Q: What is the target?

A: It is a helix-turn-helix domain-containing protein from Eubacteriales, possibly a single domain of it, and the binder is a nanobody. Every complex discussed here is a computed model, and every binding outcome is a prediction drawn from those models, not a measurement.

Q: The target sequence is: MNKYTPPDFETIQKANAGDFAAMQKLLAHYNAYIMFFATHNGVVNYVYAEEIKARLMKAVLKFDIDR

The starting nanobody is: EVQLVESGGGLVQPGGSLRLSCAASGRTISTYSMAWFRQAPGQEREFVAGIGSFIDLPLYADSVRGRFTNSRDNSKNTLYLQMNSLRAEDTAVYYCAAERRGSPFPSIYPESYDYWGQGTLVTVSS

This is the structural model for those sequences.
């Protein structure tokens, strides 16, 4: 079972359209997954966490929602 | 339903490279959350790398970060794992897996995946 529930589609749509509040809500939703991949031997690499967040935001903005 | 077939495994020296392929048939791979797992003898399957269904964001286990690159080629309906700087501890059978539900992030848990390939053996030995 995944450790998260999917965000609602409206939040994804708004974030895709550049809505700042929706993007922040999406980042908050995935924070646990981001921290999991940014943690090494129990120590969080915050530089890498920010990199993952930036890539997620970029991917959301580039996503073709009409497909 | 999707069928997955891994290929590209083999014997390689430490420091070498291999590229694994996971060819999918039946459905377009972009509709699945997909991952690579590996299993060494006597060990449980271990998450290696994955990519979500609609956000093209590859994520990696800490042990392979910087050495492995996971990518998806929709035109060939194939998931790739480029493995560089291989080490003896990378020796394992590598499996490709897909999750029917589709998620923006891959699961690190094998139990989340509905479809599995047969595996391809990678041996890193001098």
């Amino acid at each position: 079972m995944n450790k998260y529930t999917p965000p609602d589609f409206e939040t994804i749509q708004k974030a895709n359209a550049g809505d700042f509040a929706a993007m922040q809500k999406l980042l908050a939703h995935y924070n646990a997954y981001i921290m999991f991949f940014a943690t090494h031997n129990g120590v969080v690499n915050y530089v890498y966490a920010e990199e993952i967040k930036a890539r997620l935001m970029k991917a959301v903005l580039k996503f073709d929602i009409d497909r | 339903e999707v069928q997955l077939v891994e290929s590209g495994g083999g014997l390689v020296q430490p420091g070498g490279s291999l590229r694994l392929s996971c060819a999918a048939s039946g459905r377009t791979i972009s509709t699945y959350s997909m991952a690579w797992f590996r299993q060494a003898p006597g060990q449980e399957r271990e998450f290696v790398a994955g990519i979500g269904s609609f956000i093209d964001l590859p994520l990696y286990a800490d042990s392979v970060r910087g050495r492995f690159t996971n990518s998806r080629d929709n035109s060939k309906n194939t998931l790739y794992l480029q493995m560089n700087s291989l080490r003896a501890e990378d020796t394992a059978v590598y499996y490709c897996a897909a999750e029917r539900r589709g998620s923006p992030f891959p699961s690190i848990y094998p139990e989340s995946y509905d479809y599995w390939g047969q595996g391809t053996l990678v041996t890193v030995s001098s």

What site does it cover?

A: The site is mostly helical and rich in aromatic and aliphatic side chains. The binder's CDR3 meets target Y30, Y33, F36, F37 and L56, plus K3 and Y4 near the N-terminus. CDR2 lies against target R55, L56, A59 and F63, while the framework reaches target F37, H40 and Y48.

Q: What happens when the binder gets F to L at position 54 and Y to G at position 109?

A: The pair is predicted to be neutral, so the start remains the running best. In CDR2, leucine meets target F63 just as phenylalanine does. In CDR3, glycine gives up the tyrosine's contact with target K3, suggesting that this contact matters little here.

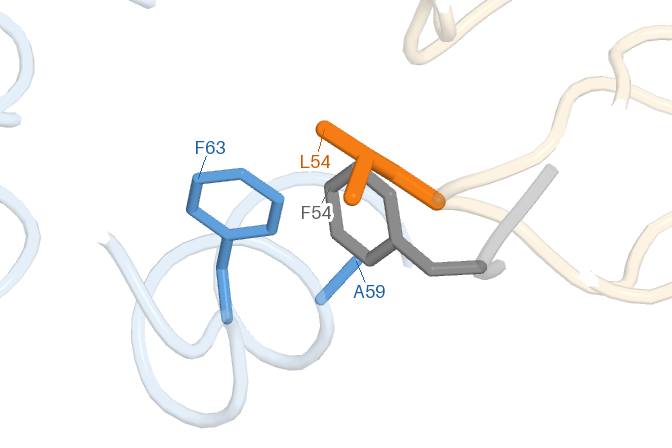
F to L at position 54 beside target A59 and F63, with the old binder laid onto the new pose, the old side chain gray, the new one orange and target residues blue. Only one of the repeated predictions is pictured each time, with dashes for its possible hydrogen bonds; the text counts only contacts that most of the models share.

Q: And I to L at position 55?

A: This mutant is predicted to bind better and becomes the running best. The CDR2 residue trades target L56 and A59 for R55. Elsewhere, binder F105 and P106 gain target F37, while binder Y109 loses target K3. Moving the side chain's branch away from the backbone may let both loops settle more snugly.

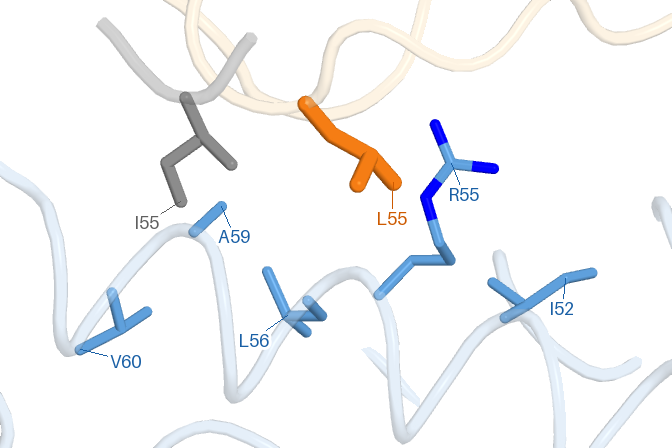
I to L at position 55, with target I52, R55, L56, A59 and V60.

Q: What about I to L at position 108?

A: It is predicted to be harmless, but brings no gain and is not kept. Either isomer at this CDR3 position rests against target M1, F36 and F37, so this greasy patch seems to accept both shapes.

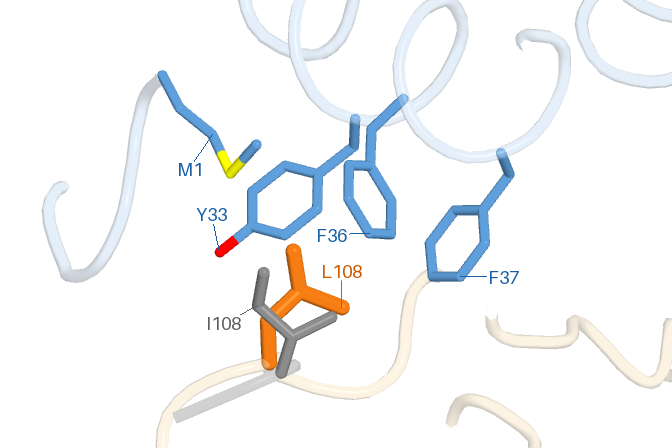
I to L at position 108, with target M1, Y33, F36 and F37.

Q: How does E to K at position 99 fare?

A: It is expected to reduce affinity greatly. The CDR3 glutamate only grazes target Y4, yet with lysine the binder cannot be placed reliably. That faint contact does not explain the loss; reversing the charge might disturb the loop or repel the target's N-terminal region.

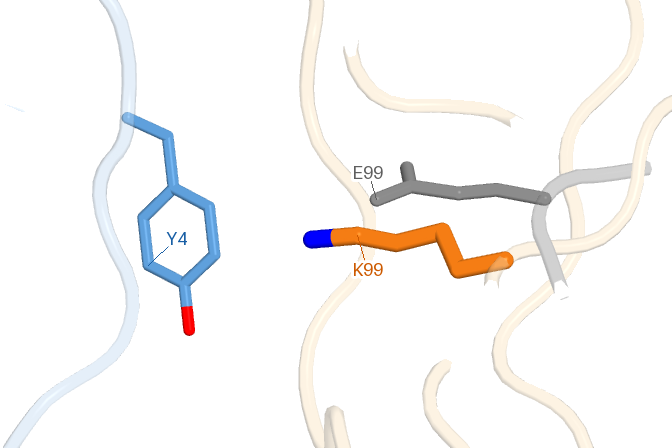
E to K at position 99, beside target Y4.

Q: Suppose S to L at position 107 comes with I to L at position 108?

A: The combination is predicted to be beneficial, and both edits enter the running best. Serine has no stable partner, whereas L107 reaches from CDR3 to the rings of target Y4 and Y33. Binder L108 keeps target M1, F36 and F37. Since that edit is neutral alone, the gain probably comes from the new nonpolar surface at position 107.

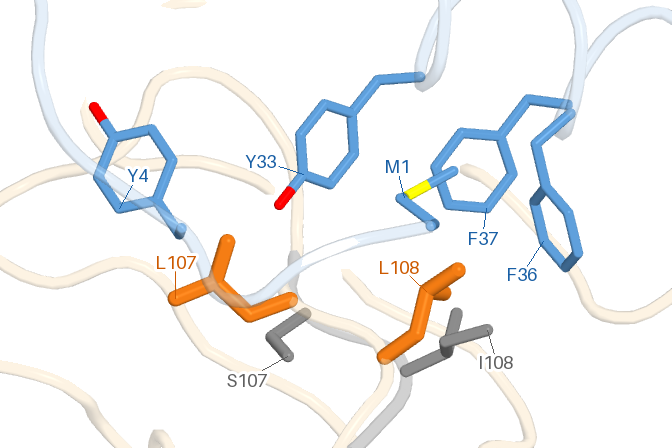
S to L at position 107 and I to L at position 108, with target M1, Y4, Y33, F36 and F37.

Q: What does F to L at position 54 do alone?

A: Predicted binding stays about the same, and phenylalanine is retained. In the running best it touches target A59; leucine touches target F63 instead, while binder L57 loses target I52. The hydrophobic gains and losses may roughly cancel.

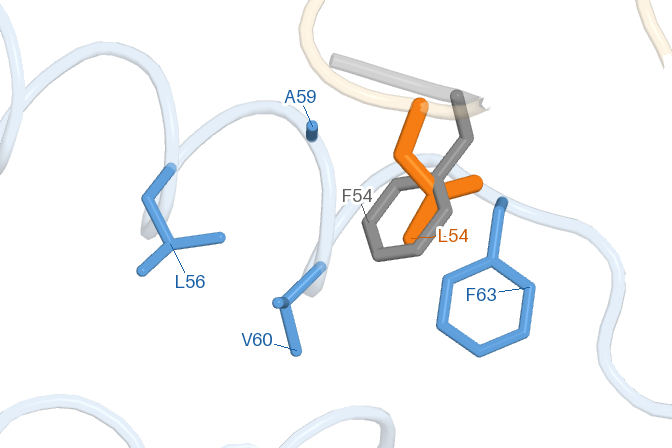
F to L at position 54, with target L56, A59, V60 and F63.

Q: And F to L at position 54 with L to F at position 108?

A: This mutant is predicted to bind far worse. Binder L54 meets target A59 and F63, while F108 exchanges target M1 and F37 for Y33, keeping F36. In CDR2, D56 loses its backbone hydrogen bond to target R55, and L57 loses target I52. Because the edit at 54 is neutral alone, the bulky, rigid ring at 108 is the likelier cause.

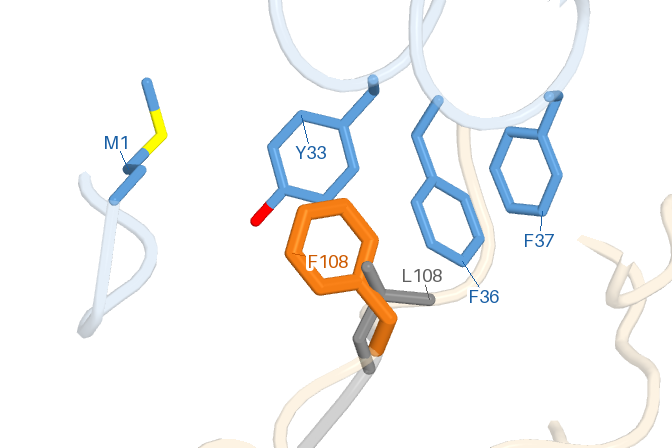
L to F at position 108, with target M1, Y33, F36 and F37.

Q: What follows from F to P at position 105?

A: The edit is predicted to be strongly deleterious. The CDR3 phenylalanine nestles among target Y30, Y33, I34, F37, I52 and L56, and with proline no trustworthy arrangement emerges. Proline probably leaves that hydrophobic pocket empty and also constrains the loop's backbone.

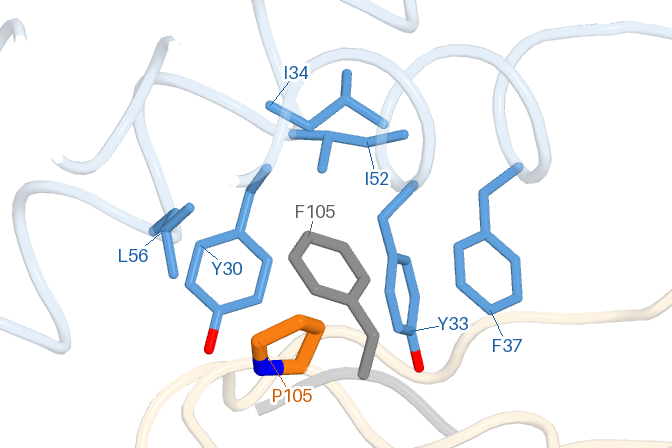
F to P at position 105, with target Y30, Y33, I34, F37, I52 and L56.

Q: How about L to I at position 57?

A: That is expected to reduce affinity. Leucine in this CDR2 position spans target I52 and R55, but isoleucine retains only R55. The two are equally large, so shape seems to determine the reach.

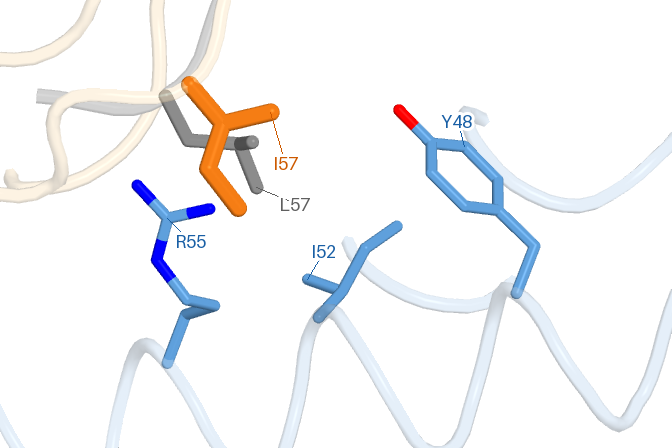
L to I at position 57, with target Y48, I52 and R55.

Q: And L to I at position 59?

A: It is predicted to be very harmful. This CDR2 leucine leans on target F37, and the mutant has no dependable modelled placement. Branching next to the backbone may fit poorly here, though the contact alone hardly explains so large an effect.

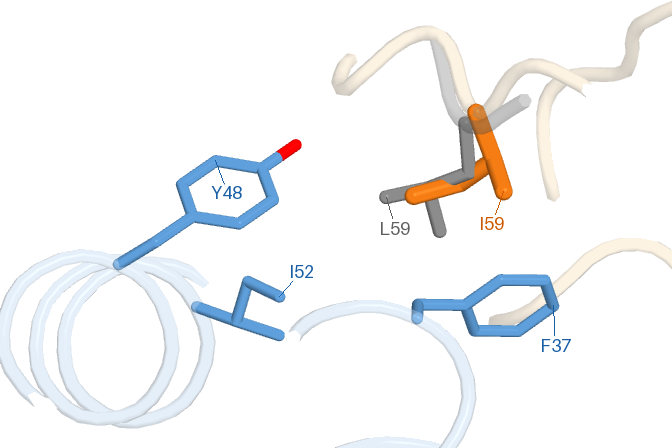
L to I at position 59, with target F37, Y48 and I52.

Q: What of L to W at position 55 with S to F at position 103?

A: Much worse binding is predicted. Beforehand, L55 in CDR2 contacts target R55 and S103 in CDR3 contacts target Y4; afterwards, the binder's position is uncertain. Both edits add large rings that could crowd the interface, and neither can be blamed individually.

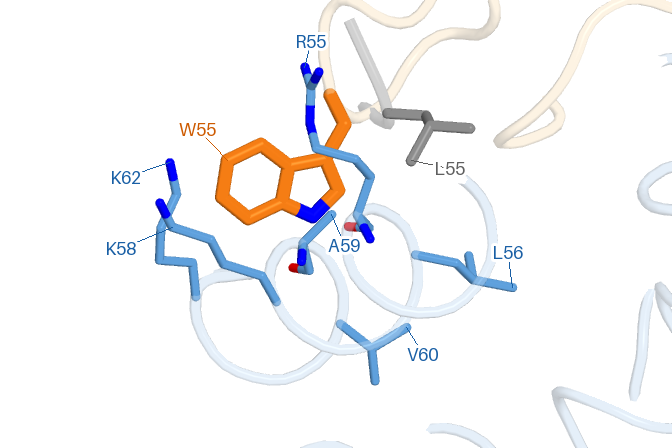
L to W at position 55, with the mutant laid onto the earlier pose near target R55, L56, K58 and A59.

Q: What does F to Y at position 54 do?

A: It is predicted to be highly deleterious. Tyrosine keeps target A59, adds K62 and F63, and hydrogen-bonds to the backbone of target D64. However, the binder shifts: S103 leaves target Y4, and P104 leaves target Y30 and L56. Despite some new contacts elsewhere, accommodating the hydroxyl appears to cost CDR3 its fit.

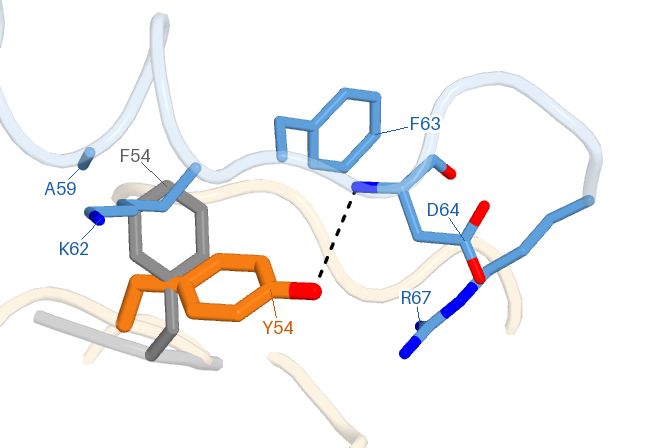
F to Y at position 54, with the old binder laid onto the new pose near target A59, K62, F63 and D64.

Q: And R to I at position 101 with F to M at position 105?

A: Together these CDR3 edits are predicted to be harmful. Arginine only brushes target Y4, whereas isoleucine sits against Y4 and P6. Methionine keeps most of the phenylalanine's pocket but loses target L56. A flexible chain may fill it less well than a ring, although the two edits' effects cannot be separated.

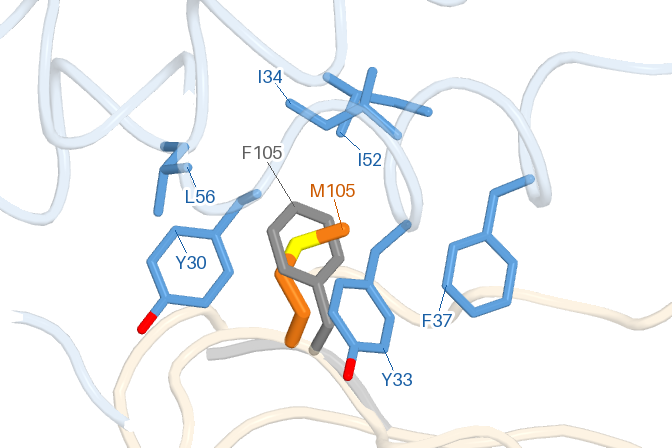
F to M at position 105, with target Y30, Y33, I34, F37, I52 and L56.

Q: How does P to A at position 106 turn out?

A: The mutant is predicted to bind worse. Proline lies against target F37, while alanine merely skims target Y33. The binder moves, separating its L57, S103 and P104 from target I52, Y4 and Y30, respectively. Proline's rigidity may help hold CDR3 in shape.

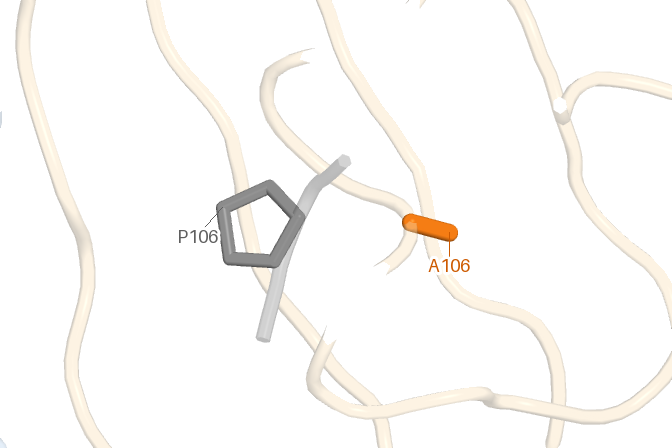
P to A at position 106, with the old binder laid onto the new pose and no target residue close enough to draw.

Q: What about D to S at position 56 with R to T at position 101?

A: These are predicted to be neutral and are not carried forward. In CDR2, the backbone hydrogen bond to target R55 gives way to a faint touch. In CDR3, threonine grazes target Y4 much as arginine does. Neither charge seems essential in this pairing.

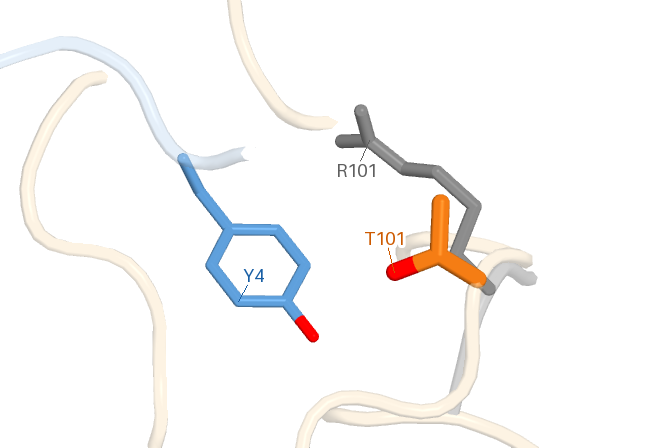
R to T at position 101, beside target Y4.

Q: And L to N at position 107?

A: Affinity is expected to fall. Leucine's packing against target Y4 and Y33 dwindles to a marginal contact with Y4, although binder Y109 regains target K3. Asparagine is similar in size but polar, which supports the idea that these rings favor a hydrophobic partner.

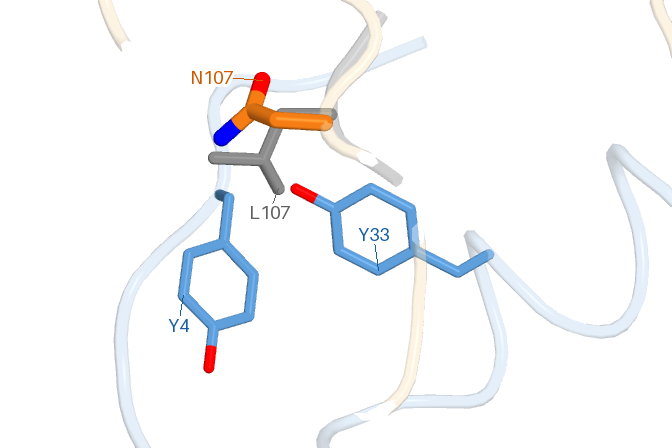
L to N at position 107, with target Y4 and Y33.

Q: What comes of L to Q at position 57 with L to Y at position 108?

A: The pair is predicted to be deleterious. Glutamine keeps target R55 but loses I52, and tyrosine swaps target M1 for Y33. Binder D56 also loses its bond to target R55, and F105 loses target F37. Polarity at 57, bulk at 108 or both could be responsible.

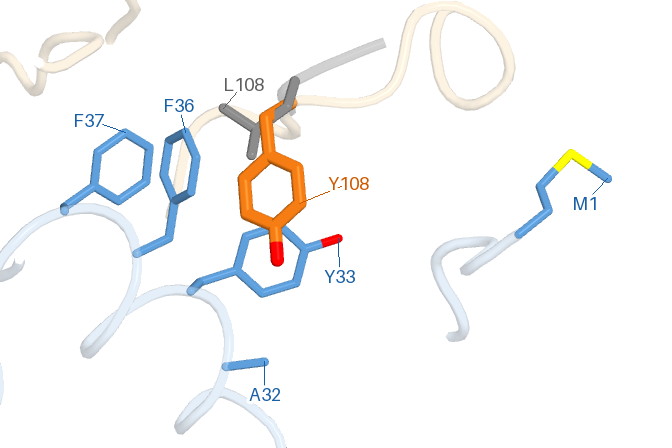
L to Y at position 108, with target M1, A32, Y33, F36 and F37.

Q: How about F to S at position 105?

A: This is expected to reduce affinity sharply. Where phenylalanine fills the pocket, serine makes only glancing contact with target Y4, Y30 and Y33. The binder shifts, and its L57, S103 and P104 lose contacts too. A small polar group apparently cannot anchor the loop.

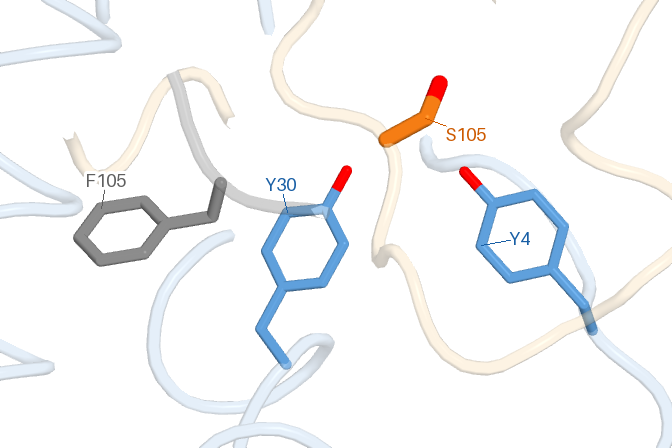
F to S at position 105, with the old binder laid onto the new pose near target Y4 and Y30.

Q: And S to D at position 112?

A: The edit is predicted to be helpful and joins the running best. This CDR3 serine has no lasting target contact, while aspartate lightly touches target K3 and Y4. Attraction between the carboxylate and the lysine is plausible, but such slight contacts do not establish a salt bridge.

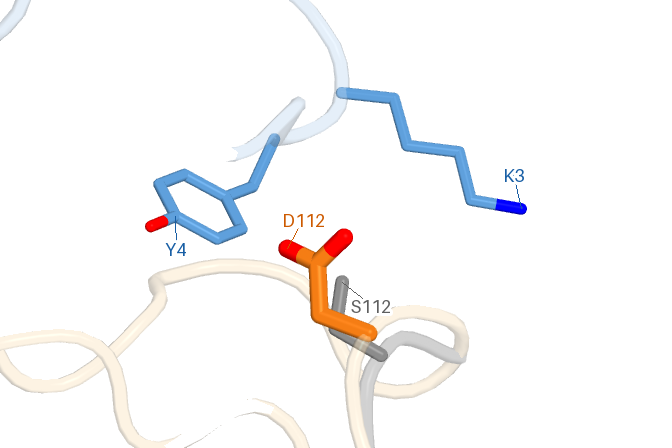
S to D at position 112, with target K3 and Y4.

Q: Which design is best overall?

A: It carries I to L at position 55, S to L at position 107, I to L at position 108 and S to D at position 112. It is predicted to bind far better than the start, with a confidently modelled interface.

Its sequence is: EVQLVESGGGLVQPGGSLRLSCAASGRTISTYSMAWFRQAPGQEREFVAGIGSFLDLPLYADSVRGRFTNSRDNSKNTLYLQMNSLRAEDTAVYYCAAERRGSPFPLLYPEDYDYWGQGTLVTVSS

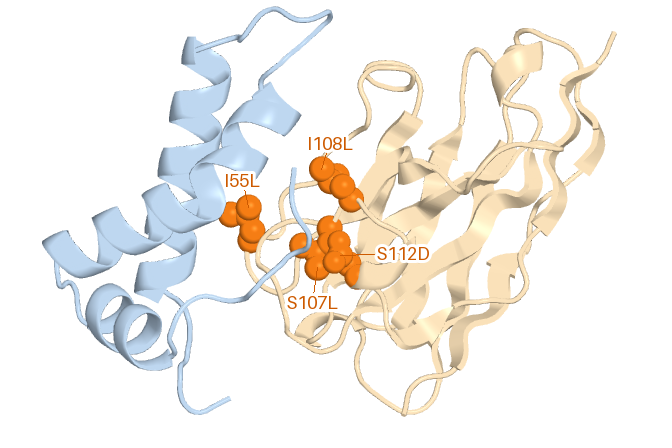
The whole final complex, with the target pale blue, the binder pale orange and the side chains that differ from the start as orange spheres.

Q: So what does this target want from a binder?

A: The predictions favor a closely fitted hydrophobic CDR3. At its center, F105 fills the pocket formed by target Y30, Y33, I34, F37, I52 and L56. Around it, they favor proline at 106 against target F37, leucine at 107 against target Y4 and Y33, and leucine or isoleucine at 108 against target M1, F36 and F37. Acidic residues are preferred at binder positions 99 and 112, near the target's N-terminus.

In CDR2, they favor leucine over isoleucine at 55, 57 and 59, facing target R55, I52 and F37, with phenylalanine or leucine at 54. The unedited framework residues F47, D62 and R65 complete the interface around target F37 and H40.

The predictions argue against proline or serine at binder position 105, alanine at 106, a small polar residue at 107, lysine at 99 and tyrosine at 54. Aromatic rings at 108, 55 and 103 also look risky, though that evidence comes only from paired edits. Extra local contacts appear to be a poor trade when they displace CDR3.